A tryptophan on one helix of the target, a DUF6455 domain-containing protein from Paracoccaceae, is the landmark of the site addressed by this 65-residue minibinder. The site also takes in several leucines and the target's N-terminal tail. All structures and effects described here come from computation, and none from experiment.

Target sequence: MGIAVHGDLYFWVTRGIARRAGVSIDAAMHDGRLPRAAFLRMVERCQACPRAEDCLTYLAYPRGADPSRAGKPCQNALILAELRALAPAVTE

Starting binder: DSGGAAIILSARKLSDNTIEFRALLIVDGRQPTLSAEVNRDKDSPEEARDKLLRYAKVMVRLMLD

A model of the two together, with the target as the first chain:
Amino acid sequence: MGIAVHGDLYFWVTRGIARRAGVSIDAAMHDGRLPRAAFLRMVERCQACPRAEDCLTYLAYPRGADPSRAGKPCQNALILAELRALAPAVTE
Amino acid sequence: DSGGAAIILSARKLSDNTIEFRALLIVDGRQPTLSAEVNRDKDSPEEARDKLLRYAKVMVRLMLD
Repeated sequence: MGIAVHGDLYFWVTRGIARRAGVSIDAAMHDGRLPRAAFLRMVERCQACPRAEDCLTYLAYPRGADPSRAGKPCQNALILAELRALAPAVTE
Repeated sequence: DSGGAAIILSARKLSDNTIEFRALLIVDGRQPTLSAEVNRDKDSPEEARDKLLRYAKVMVRLMLD
């Protein structure tokens, strides 16, 4: 299907995928774990991802409703895992 | 003050063969737009409209999340 949708869709797709991976983008940027430039690169990866429509289908379900449909690797999986591991702790 | 969400879909003819669909999303004081342009010679306007609406619904959910 060659119909393109324009707008800030992938800004929100990226945030949704992150939240499902256990990462709040707002929190990570606020506490310094995620520079703005790095977040914008995450958005660019989502925008260029060949499986972007699969992610939109996955995000159409409520969180936890059908997690098996999200089994495909995400181009942002490594940075999301790092952000989750670096979440602020009391000792930090 | 913070209210629900709404999607307002509209269409305009850009030329004899080209239609632009726009979705205005109204979400808690934000009003982003999505759009899709379709050439009737290549793709179905109805499919373009339906795809745009489907994507707009997902985006509303993500903005409310």

The binder's helix lays Tyr55, Val58, Met59, Leu62 and Met63 across a hydrophobic patch formed by target Leu9, Trp12, Leu56, Leu59 and Ala60. Its third strand runs beside the target's tail. This starting design is the current lead until a substitution improves on it.

Trial 1 is E47A, and the short version is that binding is predicted not to change. Glu47, on the binder's helix, only grazes target Ile3, and alanine just brushes Met1 and Ile3. There seems to be little here to lose, and the current lead stays.

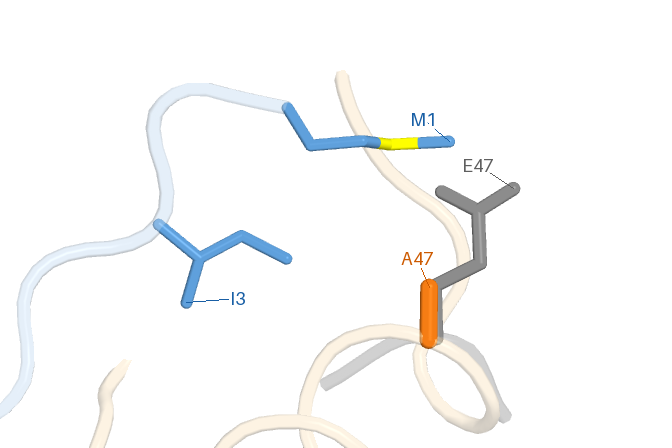
E47A near target Met1 and Ile3, with the old side chain in gray, the new one in orange and target residues in blue. Throughout, dashed lines are the polar contacts of just the one model drawn; the discussion ignores those that don't recur across predictions.

Trial 2, L34S, has a strongly unfavorable predicted effect on binding. Leu34, on the binder's third strand, rests against target Val5 and Gly7, whereas the serine variant cannot be placed reliably on the target. A small polar side chain probably cannot give the tail the same nonpolar support. Leucine stays.

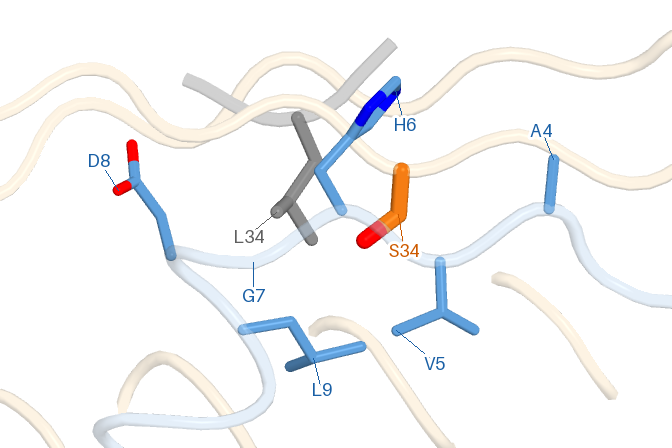
L34S beside the target stretch from Ala4 to Leu9.

Taken on its own, D65R in trial 3 appears to disfavor binding in the model. The binder's C-terminal Asp65 forms a salt bridge with target Arg63, while arginine merely skims target Arg19. Binder Leu34 also loses touch with target Val5. Reversing a charge near target arginines plausibly explains the setback, and the substitution is dropped.

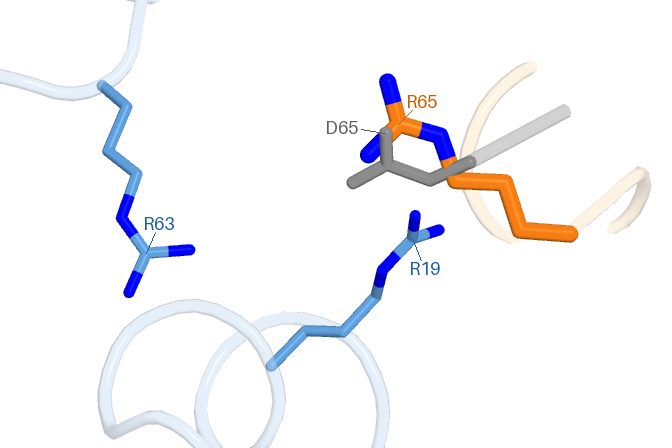
D65R with target Arg19 and Arg63.

The V58P variant of trial 4 is predicted to be a worse binder than the current lead. Binder Val58 touches target Leu59 and Ala60, but proline reaches only Ala60, and the binder shifts. The backbone hydrogen bond to target His6 passes from binder Ser35 to Thr33, and binder Pro32 meets target Asp8 and Leu9. Proline lacks an amide hydrogen and probably distorts the helix, so valine stays.

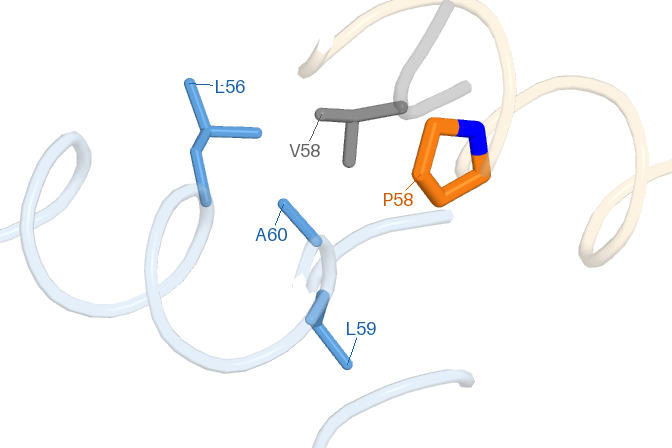
V58P with target Leu56, Leu59 and Ala60.

For trial 5, E37D, the prediction in short is no change in binding. Glutamate and aspartate at this third-strand position both make only glancing contact with target Ala4. Shortening a peripheral side chain while keeping its charge seems immaterial, and Glu37 remains.

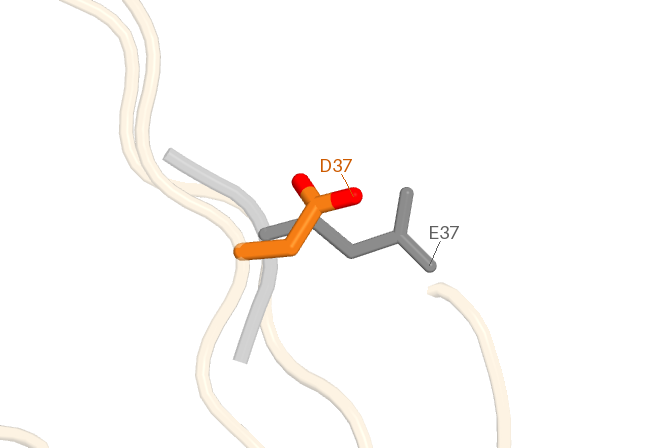
E37D, with no target residue close enough to be drawn.

The computed effect of R61L in trial 6 is essentially null. Arg61, late in the binder's helix, donates a hydrogen bond to the backbone of target Ala60, a residue that leucine hardly reaches. That bond apparently contributes little. The current lead is unchanged.

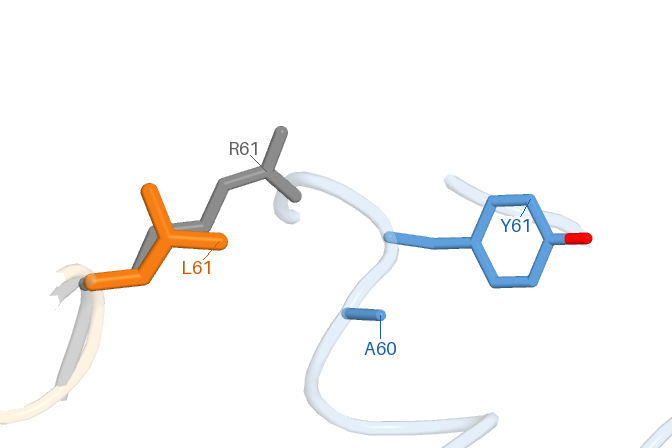
R61L with target Ala60 and Tyr61.

By itself, M59Y in trial 7 is predicted to disfavor binding heavily. Binder Met59 nestles against target Leu9 and Trp12, and with tyrosine no dependable binding arrangement emerges. A rigid aromatic ring is probably too bulky for a space that a flexible chain can fit. The substitution is discarded.

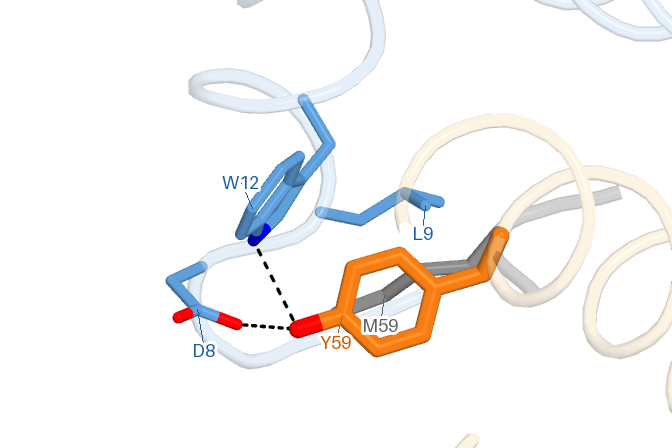
M59Y with target Asp8, Leu9 and Trp12.

In trial 8, the modelled D43T variant looks like neither a better nor a worse binder than the current lead. In this binder loop, threonine leans on target Ile3 as aspartate does. Binder Lys51 loses its hydrogen bond to the Ile3 backbone, at no evident net cost. Asp43 stays.

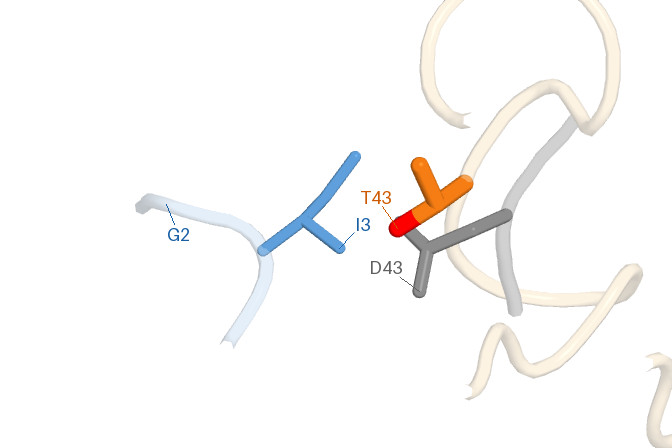
D43T with target Gly2 and Ile3.

Trial 9 is D43N, and the short version is no expected change in binding. Asparagine keeps the shape of aspartate, and its contact with target Ile3, without the charge. Together with the threonine result, this suggests that the charge is dispensable, though the current lead keeps it.

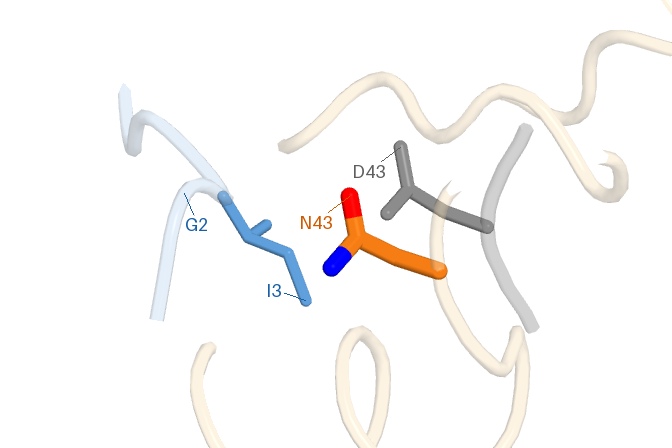
D43N with target Gly2 and Ile3.

Trial 10, S35R, has a neutral predicted effect on binding. Binder Ser35 pairs with target His6 through a hydrogen bond between their backbones, and arginine preserves it. A main-chain bond uses no side-chain atoms, which may be why so large a change is tolerated. It is not carried forward.

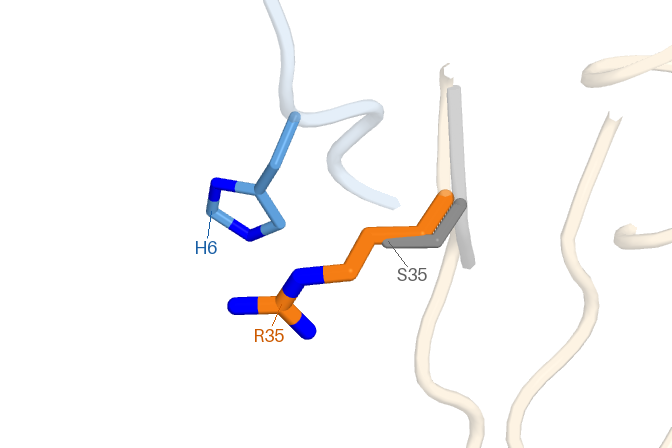
S35R with target His6.

Taken alone, A48F in trial 11 is computed to disfavor binding severely. Ala48, on the binder's helix, sits against target Ile3, and the phenylalanine variant finds no trustworthy fit to the target. The ring probably crowds the space where the tail lies, so alanine is retained.

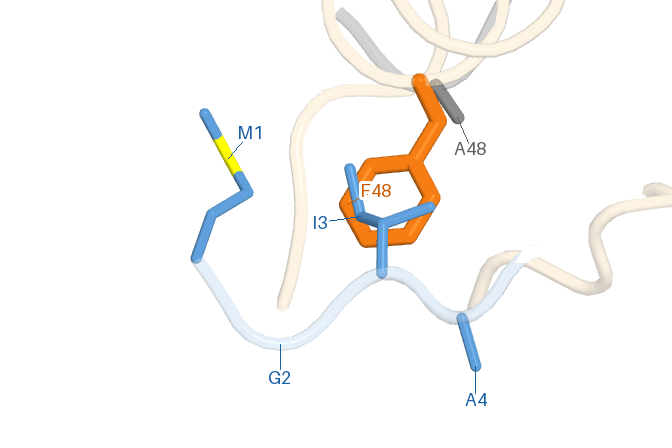
A48F laid onto the earlier design's pose, with target Met1, Gly2, Ile3 and Ala4.

The E47Q variant of trial 12 is expected to bind about as well as the current lead. Glutamine, like glutamate, only brushes target Ile3. As with alanine, removing the charge at this fringe position seems to matter little, and Glu47 stays.

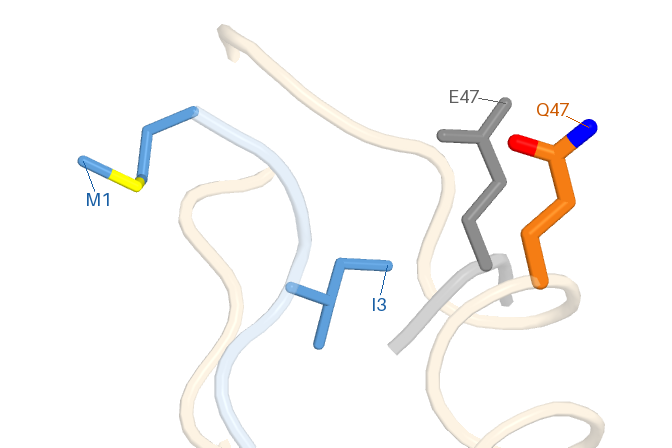
E47Q with target Met1 and Ile3.

In brief, S35T in trial 13 leaves predicted binding about where it is. Threonine adds a methyl group while keeping a hydroxyl, and the backbone bond to target His6 survives. The current lead keeps serine.

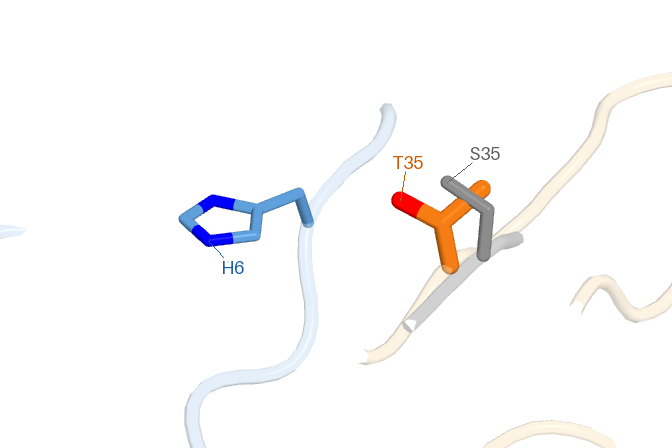
S35T with target His6.

Trial 14, M59Q, has a strongly favorable predicted effect on binding. Glutamine keeps methionine's contacts with target Leu9 and Trp12 and adds a hydrogen bond to the Leu9 backbone. It is similarly slim and flexible, so it probably fills the same space while its amide anchors it.

The target's tail also rearranges. Binder Lys51 moves its hydrogen bond from the backbone of target Ile3 to that of Met1. Target Ile3 leaves binder Asp43 and Ala48 for Tyr55, and binder Leu52 meets target Val5. These shifts may share in the gain. The M59Q variant becomes the current lead.

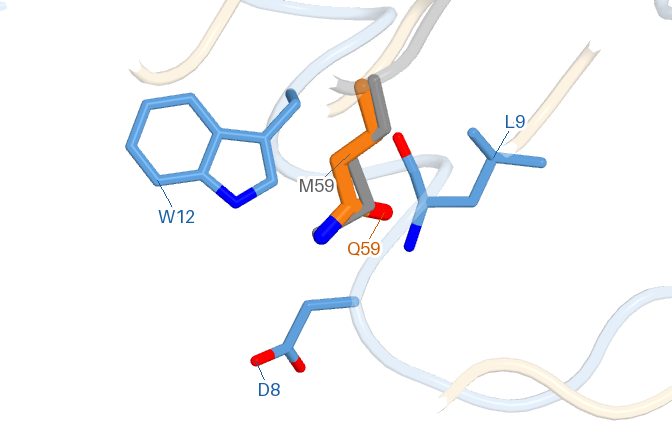
M59Q with target Asp8, Leu9 and Trp12.

As the sole substitution in trial 15, D28R appears to disfavor modelled binding sharply. Neither residue at this binder loop position makes lasting contact with the target. The target's tail nonetheless slips back toward its earlier arrangement, and its Val5 loses binder Leu34 and Leu52. The contacts do not explain how the charge reversal causes this. Asp28 stays.

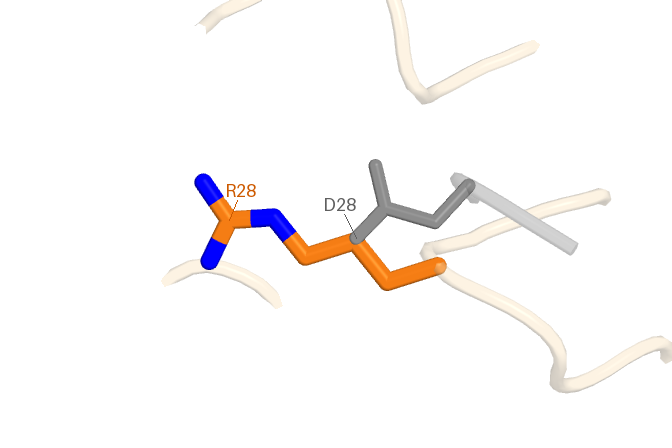
D28R, with no target residue near enough to be shown.

The S35V variant of trial 16 is predicted to be a far worse binder than the current lead. The backbone bond to target His6 holds, but binder Gln59 loses its bond to target Leu9, and the tail's contacts partly revert. Those losses may account for the drop. Neither branching nor the missing hydroxyl is a sufficient explanation, since threonine and arginine are tolerated here, albeit in the Met59 design. Serine is kept.

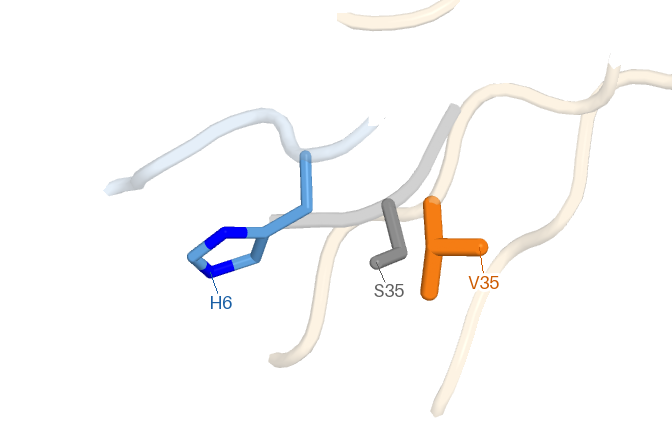
S35V with target His6.

Trial 17 is R61K, and the short version is better predicted binding. In the current lead, Arg61 no longer holds a persistent target contact. Lysine lies near target Arg20, a like charge that would not be expected to help. However, binder Val58 gains contact with target Leu56, and binder Leu62 with target Leu59, so the benefit may come indirectly from a better-seated helix. The substitution is kept.

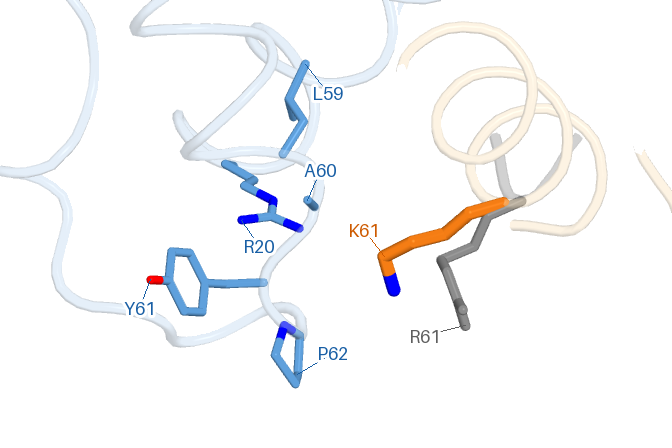
R61K with target Arg20, Leu59, Ala60, Tyr61 and Pro62.

The best design overall carries M59Q and R61K. It is predicted to bind far better than the starting design, and its interface is modelled with confidence.

Final binder: DSGGAAIILSARKLSDNTIEFRALLIVDGRQPTLSAEVNRDKDSPEEARDKLLRYAKVQVKLMLD

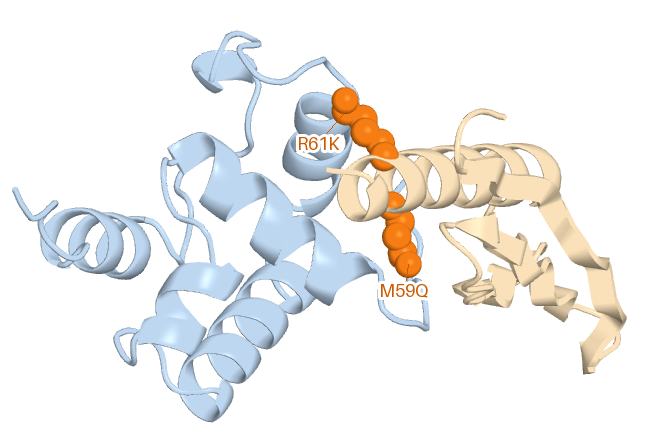
The whole final complex, with the target in pale blue, the binder in pale orange and the M59Q and R61K side chains as orange spheres.

Against this target, the predictions favor a helix that covers the patch around Trp12 and Leu9 with hydrophobic side chains, here binder Tyr55, Val58, Leu62 and Met63, although only Val58 among these is varied. At binder position 59 they favor a slender chain that can also hydrogen-bond to the target's backbone, with glutamine well ahead of methionine. Lysine is preferred to arginine at 61.

For the target's tail, the models favor a nonpolar side chain such as leucine at binder position 34, a small one at 48, and backbone pairing at 35, where serine is the safest choice. Binder Lys51 links the tail to target Glu53, while binder positions 37, 43 and 47 tolerate the substitutions tried. The changes to avoid are aromatic bulk at 48 or 59, serine at 34, valine at 35, proline at 58, and arginine in place of the aspartates at 28 and 65.